# Side-chain replacements in a minibinder against a Klebsiella phage terminase

The target was a phage terminase from Klebsiella, represented by a sequence that may cover a single domain.

Target sequence: MLTPAQRHFQKVMAERRGISDERDAETRTAHEQILFRLHMHKSSLSQIQSRQAKAAVKASILPEFQGWIDGTIEGDSGRADPVITTLMVWAVDCSDYALALRIGRYVVKHGLRHAG

The site was largely helical, with nonpolar side chains bordered by charged ones, and extended into the target's C-terminal loop. The binder was a 93-residue minibinder.

Starting binder sequence: SFFDDEDYDKYLIEDPEEAIYLQLIRLAQVPEEEVIAFILDFANNHSDETEILEDVLEAAAKVGHPVIEILLKSENETLRELAKKGIEEAKAN

Computed backbone of the complex, before any changes:
Amino acid sequence: MLTPAQRHFQKVMAERRGISDERDAETRTAHEQILFRLHMHKSSLSQIQSRQAKAAVKASILPEFQGWIDGTIEGDSGRADPVITTLMVWAVDCSDYALALRIGRYVVKHGLRHAG
Amino acid sequence: SFFDDEDYDKYLIEDPEEAIYLQLIRLAQVPEEEVIAFILDFANNHSDETEILEDVLEAAAKVGHPVIEILLKSENETLRELAKKGIEEAKAN
């Protein structure tokens, strides 16, 4: 569970990433950290056989990324991000349609093209 | 098999547009009010993305989604025709 300060940092970095140069070390490091968190969760999920059990775990994980989601959408840049794409998939998988549609509106608004 | 997370992860890396497209198809089958609003917004603002919209509307038509009847009464002729096509394609398959 992230602290309030960590959640705020995610939000600021995600929002700033949308307008920053790809060489911006701080936003690049923050994106790498969020990707690492995502990959650790993917590893844990791969050990679960039941799709229903996976969906429950995904529902418990999604709040950890709320700062990143909020910052990405509010920054409204449309910059390609495999983190946001993965989180959309997980939101649909766990029937969190409010979240899935919130991300869906963002990705549709900026076109469906993302460089991974 | 074809529905484990490892397949989705590979797909997300190699073809993220396709991954998002598949989620839109899955969402089109959900009869929630928020989905109605989403599909209407997509149709009104992205009607030039004809192939994606056709597939979304076919998926919605297959489940009798309320959005289909709304689009059939749209003032936009293109949207009316896309909804009719979705109904026809849903019946064909």
């Amino acid at each position: 569970m992230l602290t309030p300060a960590q959640r705020h940092f995610q939000k600021v970095m995600a929002e700033r990433r949308g307008i920053s140069d790809e060489r911006d070390a701080e936003t690049r490091t923050a994106h790498e950290q969020i990707l690492f968190r995502l990959h650790m969760h993917k590893s844990s999920l791969s050990q679960i056989q039941s799709r229903q059990a996976k969906a429950a775990v995904k529902a418990s994980i999604l709040p950890e990324f709320q700062g990143w989601i909020d910052g990405t959408i509010e920054g409204d840049s449309g910059r390609a991000d495999p983190v946001i794409t993965t989180l959309m998939v997980w939101a649909v998988d766990c029937s969190d349609y409010a979240l899935a549609l919130r991300i869906g509106r963002y990705v549709v608004k900026h076109g469906l093209r993302h460089a991974g | 098999s074809f529905f484990d997370d490892e397949d989705y992860d590979k797909y997300l890396i190699e073809d993220p547009e396709e991954a998002i497209y598949l989620q839109l198809i899955r969402l089109a089958q959900v009869p929630e009010e928020e989905v109605i609003a989403f599909i209407l917004d997509f149709a009104n603002n992205h009607s030039d993305e004809t192939e994606i919209l056709e597939d979304v509307l076919e998926a919605a038509a297959k489940v009798g989604h309320p959005v289909i009847e709304i689009l059939l009464k749209s003032e936009n002729e293109t949207l009316r025709e896309l909804a009719k096509k979705g109904i026809e394609e849903a019946k064909a398959n």

Initially, the binder's N-terminal loop lay against target Lys54, Thr85, Thr86 and Val89. Its first two helices covered a hydrophobic surface including target Met88, Val92, Leu101, Val108 and Leu112.

All structures and binding changes were computed rather than measured. Each variant was made from the running best and compared with it, and only improvements were carried forward.

## The loops and the edges of the hydrophobic surface

The Phe3Glu/His46Tyr variant's predicted affinity for the target increased. Binder loop position 46 rested against target Val108 and Lys109 with either side chain, while position 3 only grazed target Arg51 throughout. Binder Asp5 lost its salt bridge to target Lys54. The larger tyrosine ring may have covered the valine better, but the contacts did not show which replacement mattered. Both were carried forward.

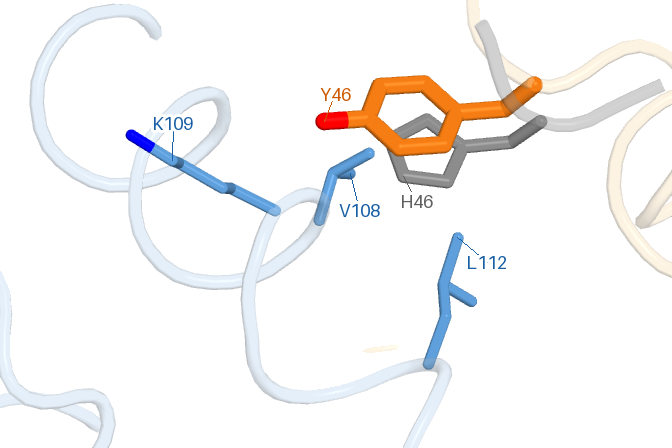
His46Tyr is shown with the old side chain in gray, the new one in orange, and target Val108, Lys109 and Leu112 in blue. Only one of the repeated predictions is pictured each time, with dashes for its possible hydrogen bonds; a bond that most other predictions lack is treated as absent in the text.

According to the prediction, the Ile52Met variant bound worse than the running best. Both side chains, in binder helix 3, touched target Leu112, and binder Asp5 regained its salt bridge to target Lys54. These contacts did not explain the decline, although flexible methionine may have fitted less snugly than branched isoleucine.

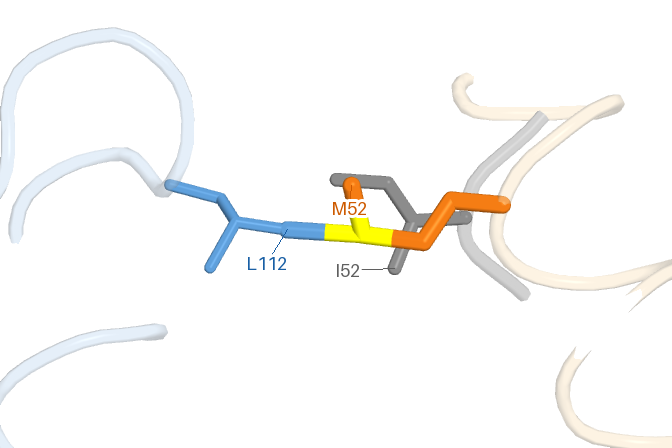
Ile52Met is shown beside target Leu112.

The Leu12Ile variant's modelled binding paralleled that of the running best. This binder loop residue stayed against target Thr85 and Thr86 but exchanged target Val89 for Pro82, apparently an even trade. Salt bridges from binder Asp5 to target Lys54 and from binder Asp9 to target Lys42 brought no net gain.

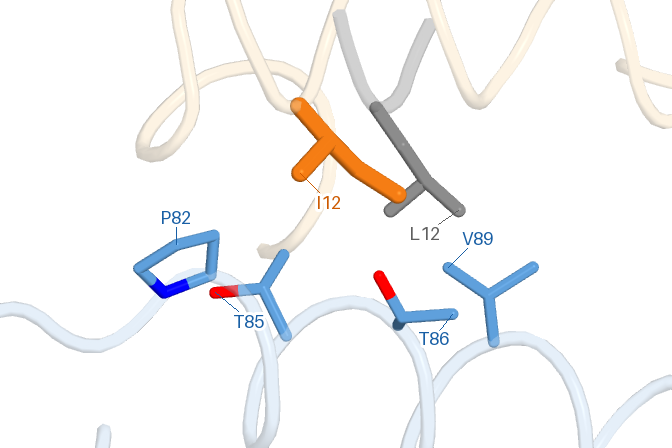
Leu12Ile is shown with target Pro82, Thr85, Thr86 and Val89.

The Arg26Phe/Tyr46Ile variant was predicted to bind far less tightly than the running best. In binder helix 1, Phe26 still touched target Val92 but could not reproduce arginine's salt bridge to Asp93. The shorter binder Ile46 lost hold of target Val108 and Lys109. Binder Leu12 and Val35 also parted from target Val89 and Leu101, respectively. Either replacement, or both, could have been responsible.

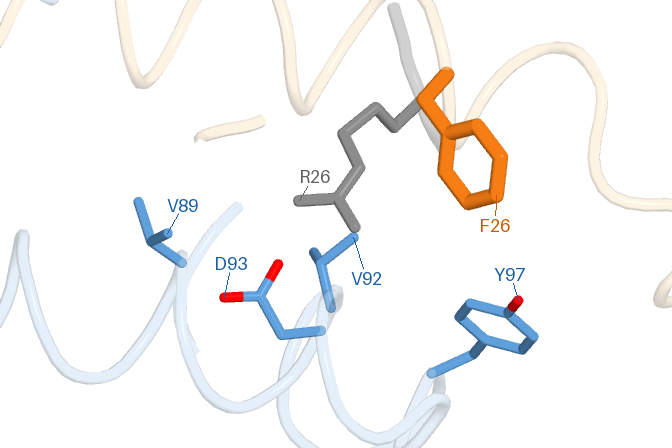
Arg26Phe is shown with target Val89, Val92, Asp93 and Tyr97.

## The central helical face

For computed binding to the target, Phe38Tyr was very harmful. In binder helix 2, phenylalanine had lain across target Leu101, Gly104 and Arg105, whereas tyrosine lost the glycine contact. Glycine lets a ring approach a helix closely, and the added hydroxyl probably found neither room nor a hydrogen-bonding partner there.

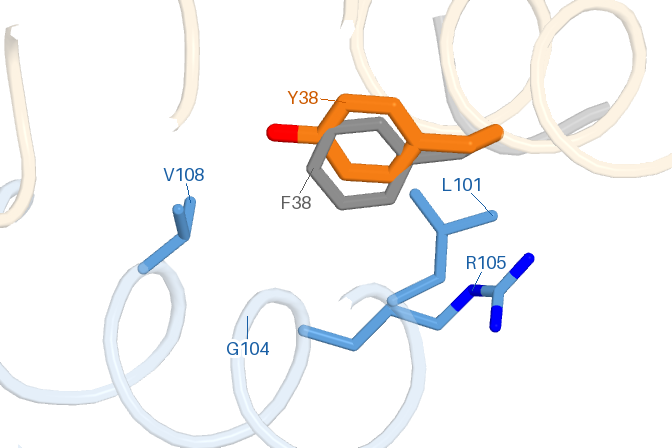
Phe38Tyr is shown with target Leu101, Gly104, Arg105 and Val108.

Leu27Phe/Phe38Arg appeared strongly detrimental to predicted binding. Binder Leu27, in helix 1, had nestled among target Val92, Tyr97, Ala100 and Leu101, adjoining the patch under binder Phe38. The variant could not be placed reliably on the target, so its contacts were unknown. Extra bulk and a charge within this nonpolar region were both plausible causes.

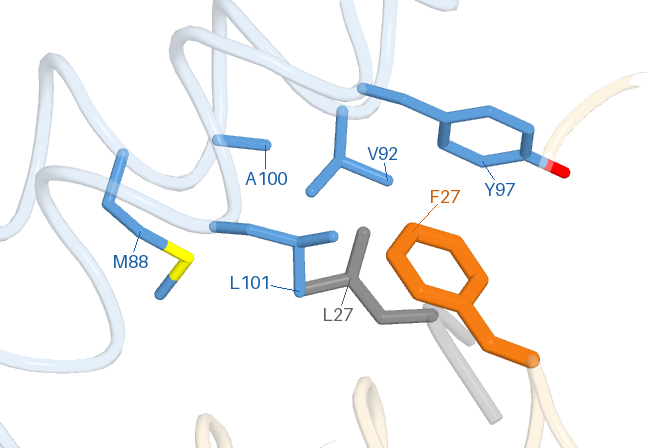
Leu27Phe is shown with target Met88, Val92, Tyr97, Ala100 and Leu101.

The Gln23Phe variant's modelled affinity increased. In binder helix 1, glutamine had touched target Met88 and Val89, whereas phenylalanine reached Met88, Val92, Ala100, Leu101 and Gly104. The ring probably filled a hydrophobic hollow that suited a polar amide less well.

The binder also shifted. Its Asp9 and Tyr11 gained backbone hydrogen bonds to target Lys42, and Asp9 formed a salt bridge with target Lys54. Binder Leu12, Ile20 and Leu24 left target Val89, Thr85 and Val108, respectively. This variant became the running best.

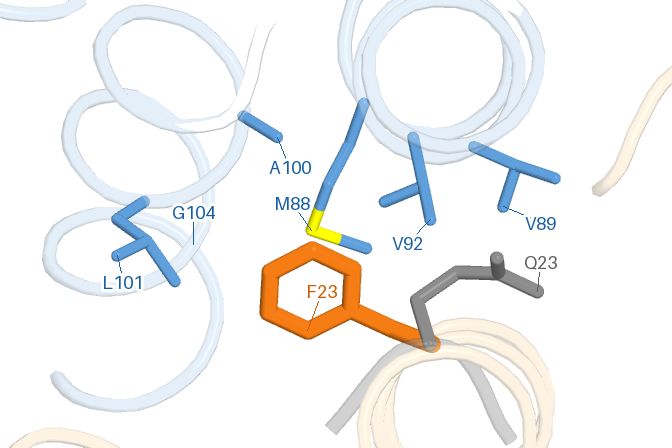
Gln23Phe is shown with target Met88, Val89, Val92, Ala100, Leu101 and Gly104.

## The loops near target Tyr97 and Leu112

According to the prediction, the Val30Ser/Glu49Tyr variant bound about as well as the running best. Binder Ser30 kept the contact with target Tyr97 and added a hydrogen bond, and binder Leu27 also came against that ring. Binder position 49 stayed on target Leu112 but exchanged a hydrogen bond to His114 for one to the Arg113 backbone. Such peripheral bonds compete with water, which may have limited their value.

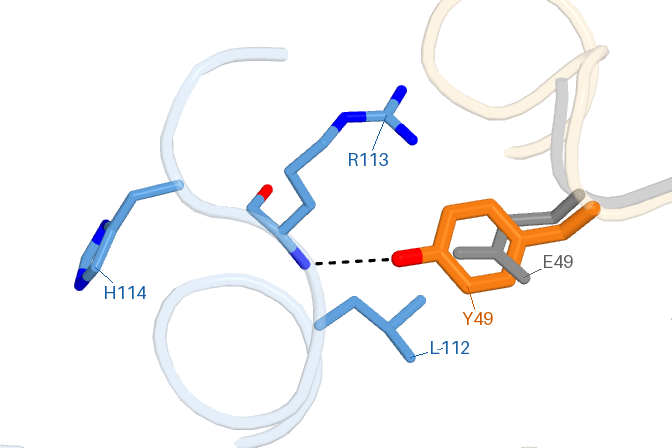
Glu49Tyr is shown with target Leu112, Arg113 and His114.

The Glu32Gln/Tyr46Gln variant's computed binding paralleled that of the running best. Binder position 32 touched target Tyr97 with or without its charge. Binder Tyr46 had covered target Val108, Leu112 and Ala115, but glutamine retained only Leu112, and binder Asp48 lost its hydrogen bond to target His114. A ring at position 46 thus seemed dispensable in this setting.

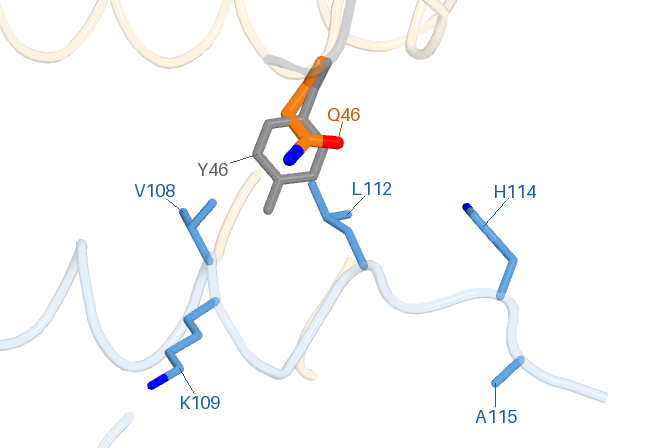
Tyr46Gln is shown with target Val108, Lys109, Leu112, His114 and Ala115.

## The binder's N-terminal loop

The Glu6Asp variant was expected to bind about as tightly as the running best. Binder Glu6 had only brushed target Arg51 and Lys54, while aspartate formed a salt bridge with Lys54. The cost of ordering a loop and displacing water may have offset that attraction.

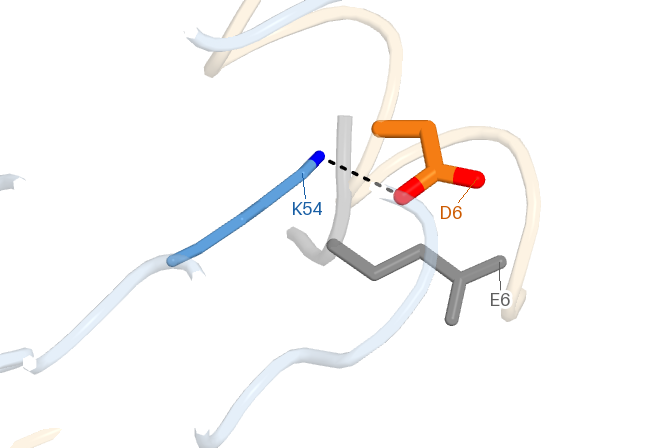
Glu6Asp is shown near target Lys54, with the old binder superimposed on the new pose.

For predicted binding, Ile13Leu was inconsequential. Binder position 13 kept its backbone hydrogen bond to target Thr85 and its contact with Val89, adding packing against Thr85 but losing the bond to Thr86. Contacts of binder Leu12, Arg26 and Asp48 with target Leu38, Val92 and His114, respectively, also lapsed. Either aliphatic side chain seemed adequate.

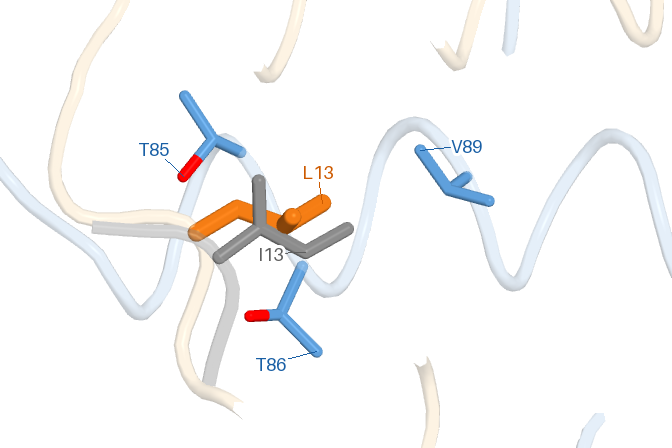
Ile13Leu is shown with target Thr85, Thr86 and Val89.

Leu12His appeared inconsequential for modelled binding. Binder Leu12 had touched target Leu38, His39, Lys42 and Pro82, while histidine found no lasting partner. Binder Asp9 and Ile13 also lost contacts, although binder Asp5 gained a salt bridge to target Arg51. Tolerance of these losses suggested that this loop's exact arrangement mattered little.

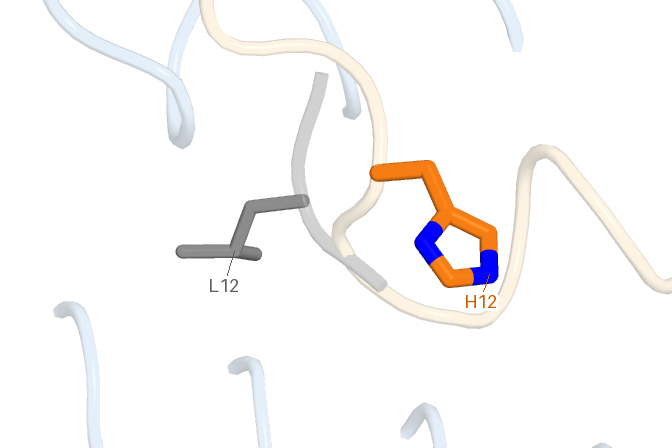
Leu12His is shown with the old binder superimposed on the new pose and no target residue near enough to draw.

## Helix 1 and the surrounding rim

The Ser47Thr variant's predicted affinity was maintained. Neither side chain at this binder loop position engaged the target steadily, so the added methyl group presumably had nothing to cover.

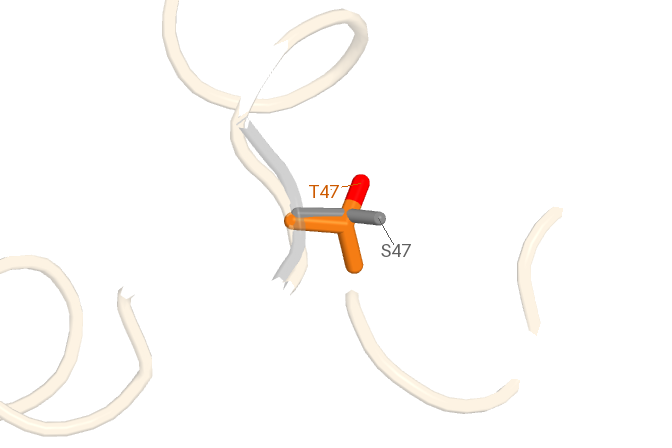
Ser47Thr is shown with no target residue near enough to draw.

According to the prediction, the Arg26Glu/Asp48His variant bound much like the running best. Binder Glu26 remained on target Val92 but left Val89, and the salt bridge to Asp93 gave way to neighboring negative charges. Binder His48 lay against target His114 and Ala115, hydrogen bonding to the Arg113 backbone instead of His114. Binder Asp5 paired with target Arg51, and binder Tyr46 reached target His114. Either the lost salt bridge contributed little or these gains compensated.

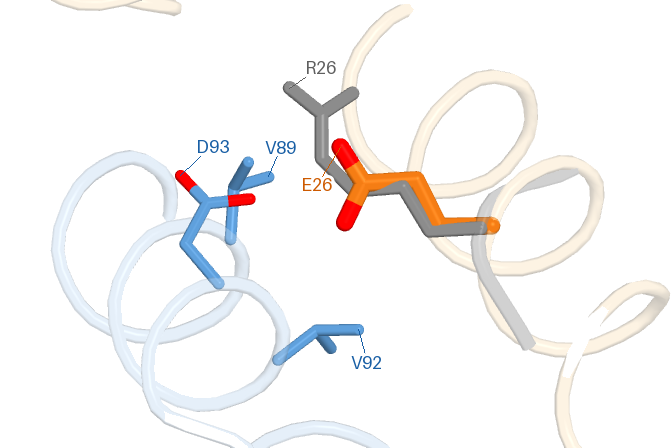
Arg26Glu is shown with target Val89, Val92 and Asp93.

The Glu14Ile variant's computed binding roughly matched that of the running best. Glutamate in this binder loop had rested on target Pro82, which isoleucine scarcely reached, so little new nonpolar surface was likely buried. Binder Asp7 gained a salt bridge to target Lys54, while binder Asp48 lost its hydrogen bond to target His114.

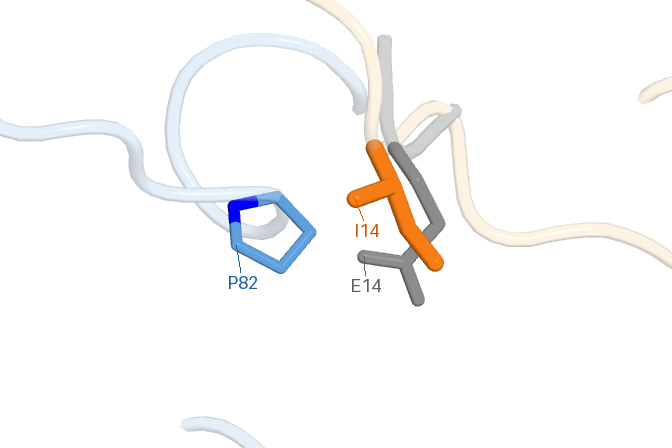
Glu14Ile is shown beside target Pro82.

The Ile20Met/Glu34Met variant was predicted to bind far less tightly than the running best. In binder helix 1, Met20 retained target Val108, Gly111 and Leu112 but lost Val107. In helix 2, Met34 kept target Leu101 and added Tyr97. The binder moved, exchanging several peripheral contacts and drawing its Phe23 away from target Val92. Isoleucine's compact shape may have helped seat helix 1, but neither replacement was tested alone.

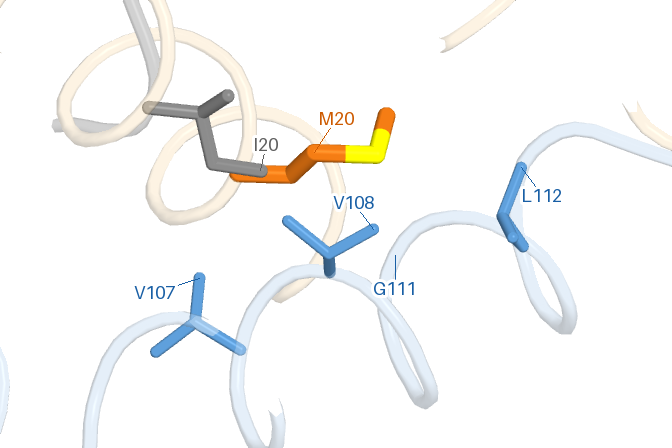
Ile20Met is shown with target Val107, Val108, Gly111 and Leu112.

For modelled binding, Glu6Lys was inconsequential. The faint contacts of binder Glu6 with target Arg51 and Lys54 disappeared, and binder Asp7 formed a salt bridge with that lysine. The new positive charge probably escaped repulsion by facing solvent.

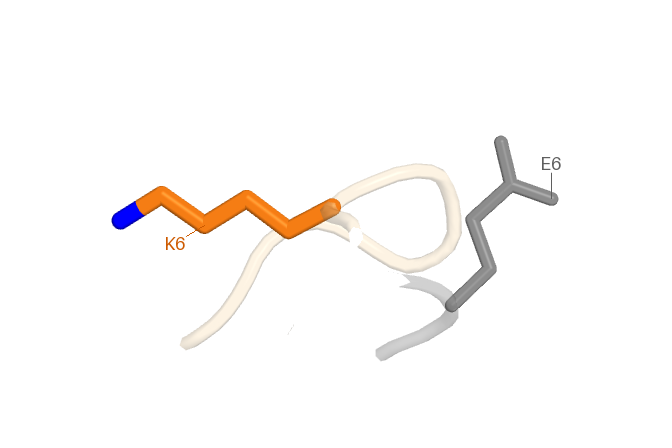
Glu6Lys is shown with the old binder superimposed on the new pose and no target residue near enough to draw.

Val35Arg/Tyr46Phe appeared strongly detrimental to computed binding. Binder Val35, in helix 2, had touched target Tyr97, whereas arginine made no stable contact. Binder Phe46 kept target Val108 but exchanged Leu112 and Ala115 for Arg105. Binder Leu27 and Glu32 left target Leu101 and Tyr97, respectively, and binder Asp48 lost its hydrogen bond to target His114. The earlier tolerance of Gln46 made the long, charged arginine the likelier cause, although this remained an inference.

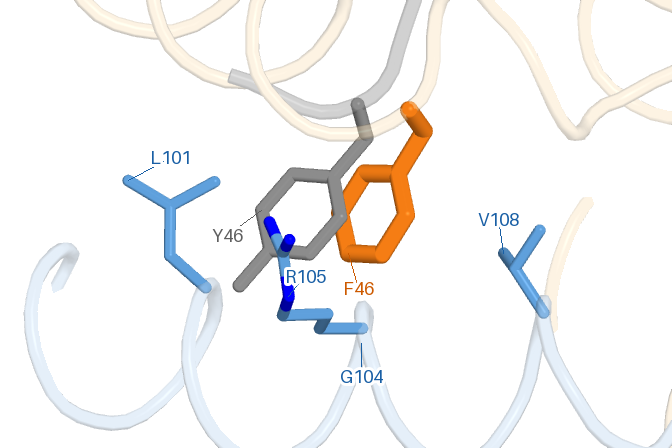
Tyr46Phe is shown with target Leu101, Gly104, Arg105 and Val108, with the old binder superimposed on the new pose.

The Pro16Val variant's predicted affinity was maintained. Both residues, early in binder helix 1, merely skimmed target Thr85, Val107 and Gly111, which probably explained the tolerance. Binder Ile13 gained packing against target Thr86, while binder Leu12 left target Pro82 and binder Asp48 lost its hydrogen bond to target His114.

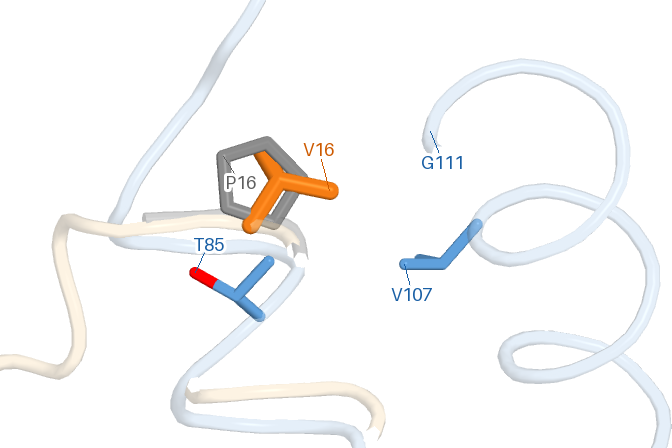
Pro16Val is shown with target Thr85, Val107 and Gly111.

## The whole interface

The overall best design carried Phe3Glu/Gln23Phe/His46Tyr. It was predicted to bind far better than the starting design, and its interface was modelled with confidence.

Final binder sequence: SFEDDEDYDKYLIEDPEEAIYLFLIRLAQVPEEEVIAFILDFANNYSDETEILEDVLEAAAKVGHPVIEILLKSENETLRELAKKGIEEAKAN

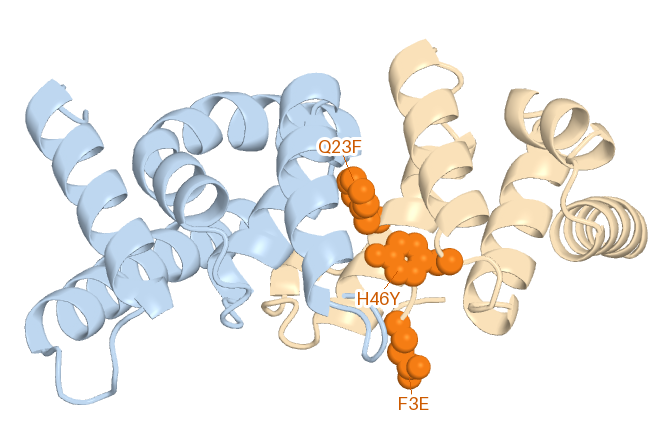
The final complex is shown with the target in pale blue, the binder in pale orange, and the side chains changed by Phe3Glu/Gln23Phe/His46Tyr as orange spheres.

The predictions favored a closely fitted nonpolar center. The clearest preferences were for binder Phe23, among target Met88, Val92, Ala100, Leu101 and Gly104, and for binder Phe38, over target Leu101, Gly104 and Arg105. Branched aliphatic residues at binder positions 20, 27 and 35 also seemed preferable, although that evidence came from paired replacements. Binder Tyr46 covered target Val108 and Leu112, but its contribution was never isolated, and glutamine was tolerated in one pairing.

The predictions disfavored a hydroxyl on binder Phe38 and methionine at position 52. Less certainly, they argued against arginine at 35 or 38, methionine at 20 and extra bulk at 27, and the Arg26Phe/Tyr46Ile pair fared poorly. Binder positions 6, 12, 13, 14, 16 and 47 accepted the replacements tried without benefit. Overall, the predictions rewarded matching the shape of the target's hydrophobic surface more than adding salt bridges or hydrogen bonds around its rim.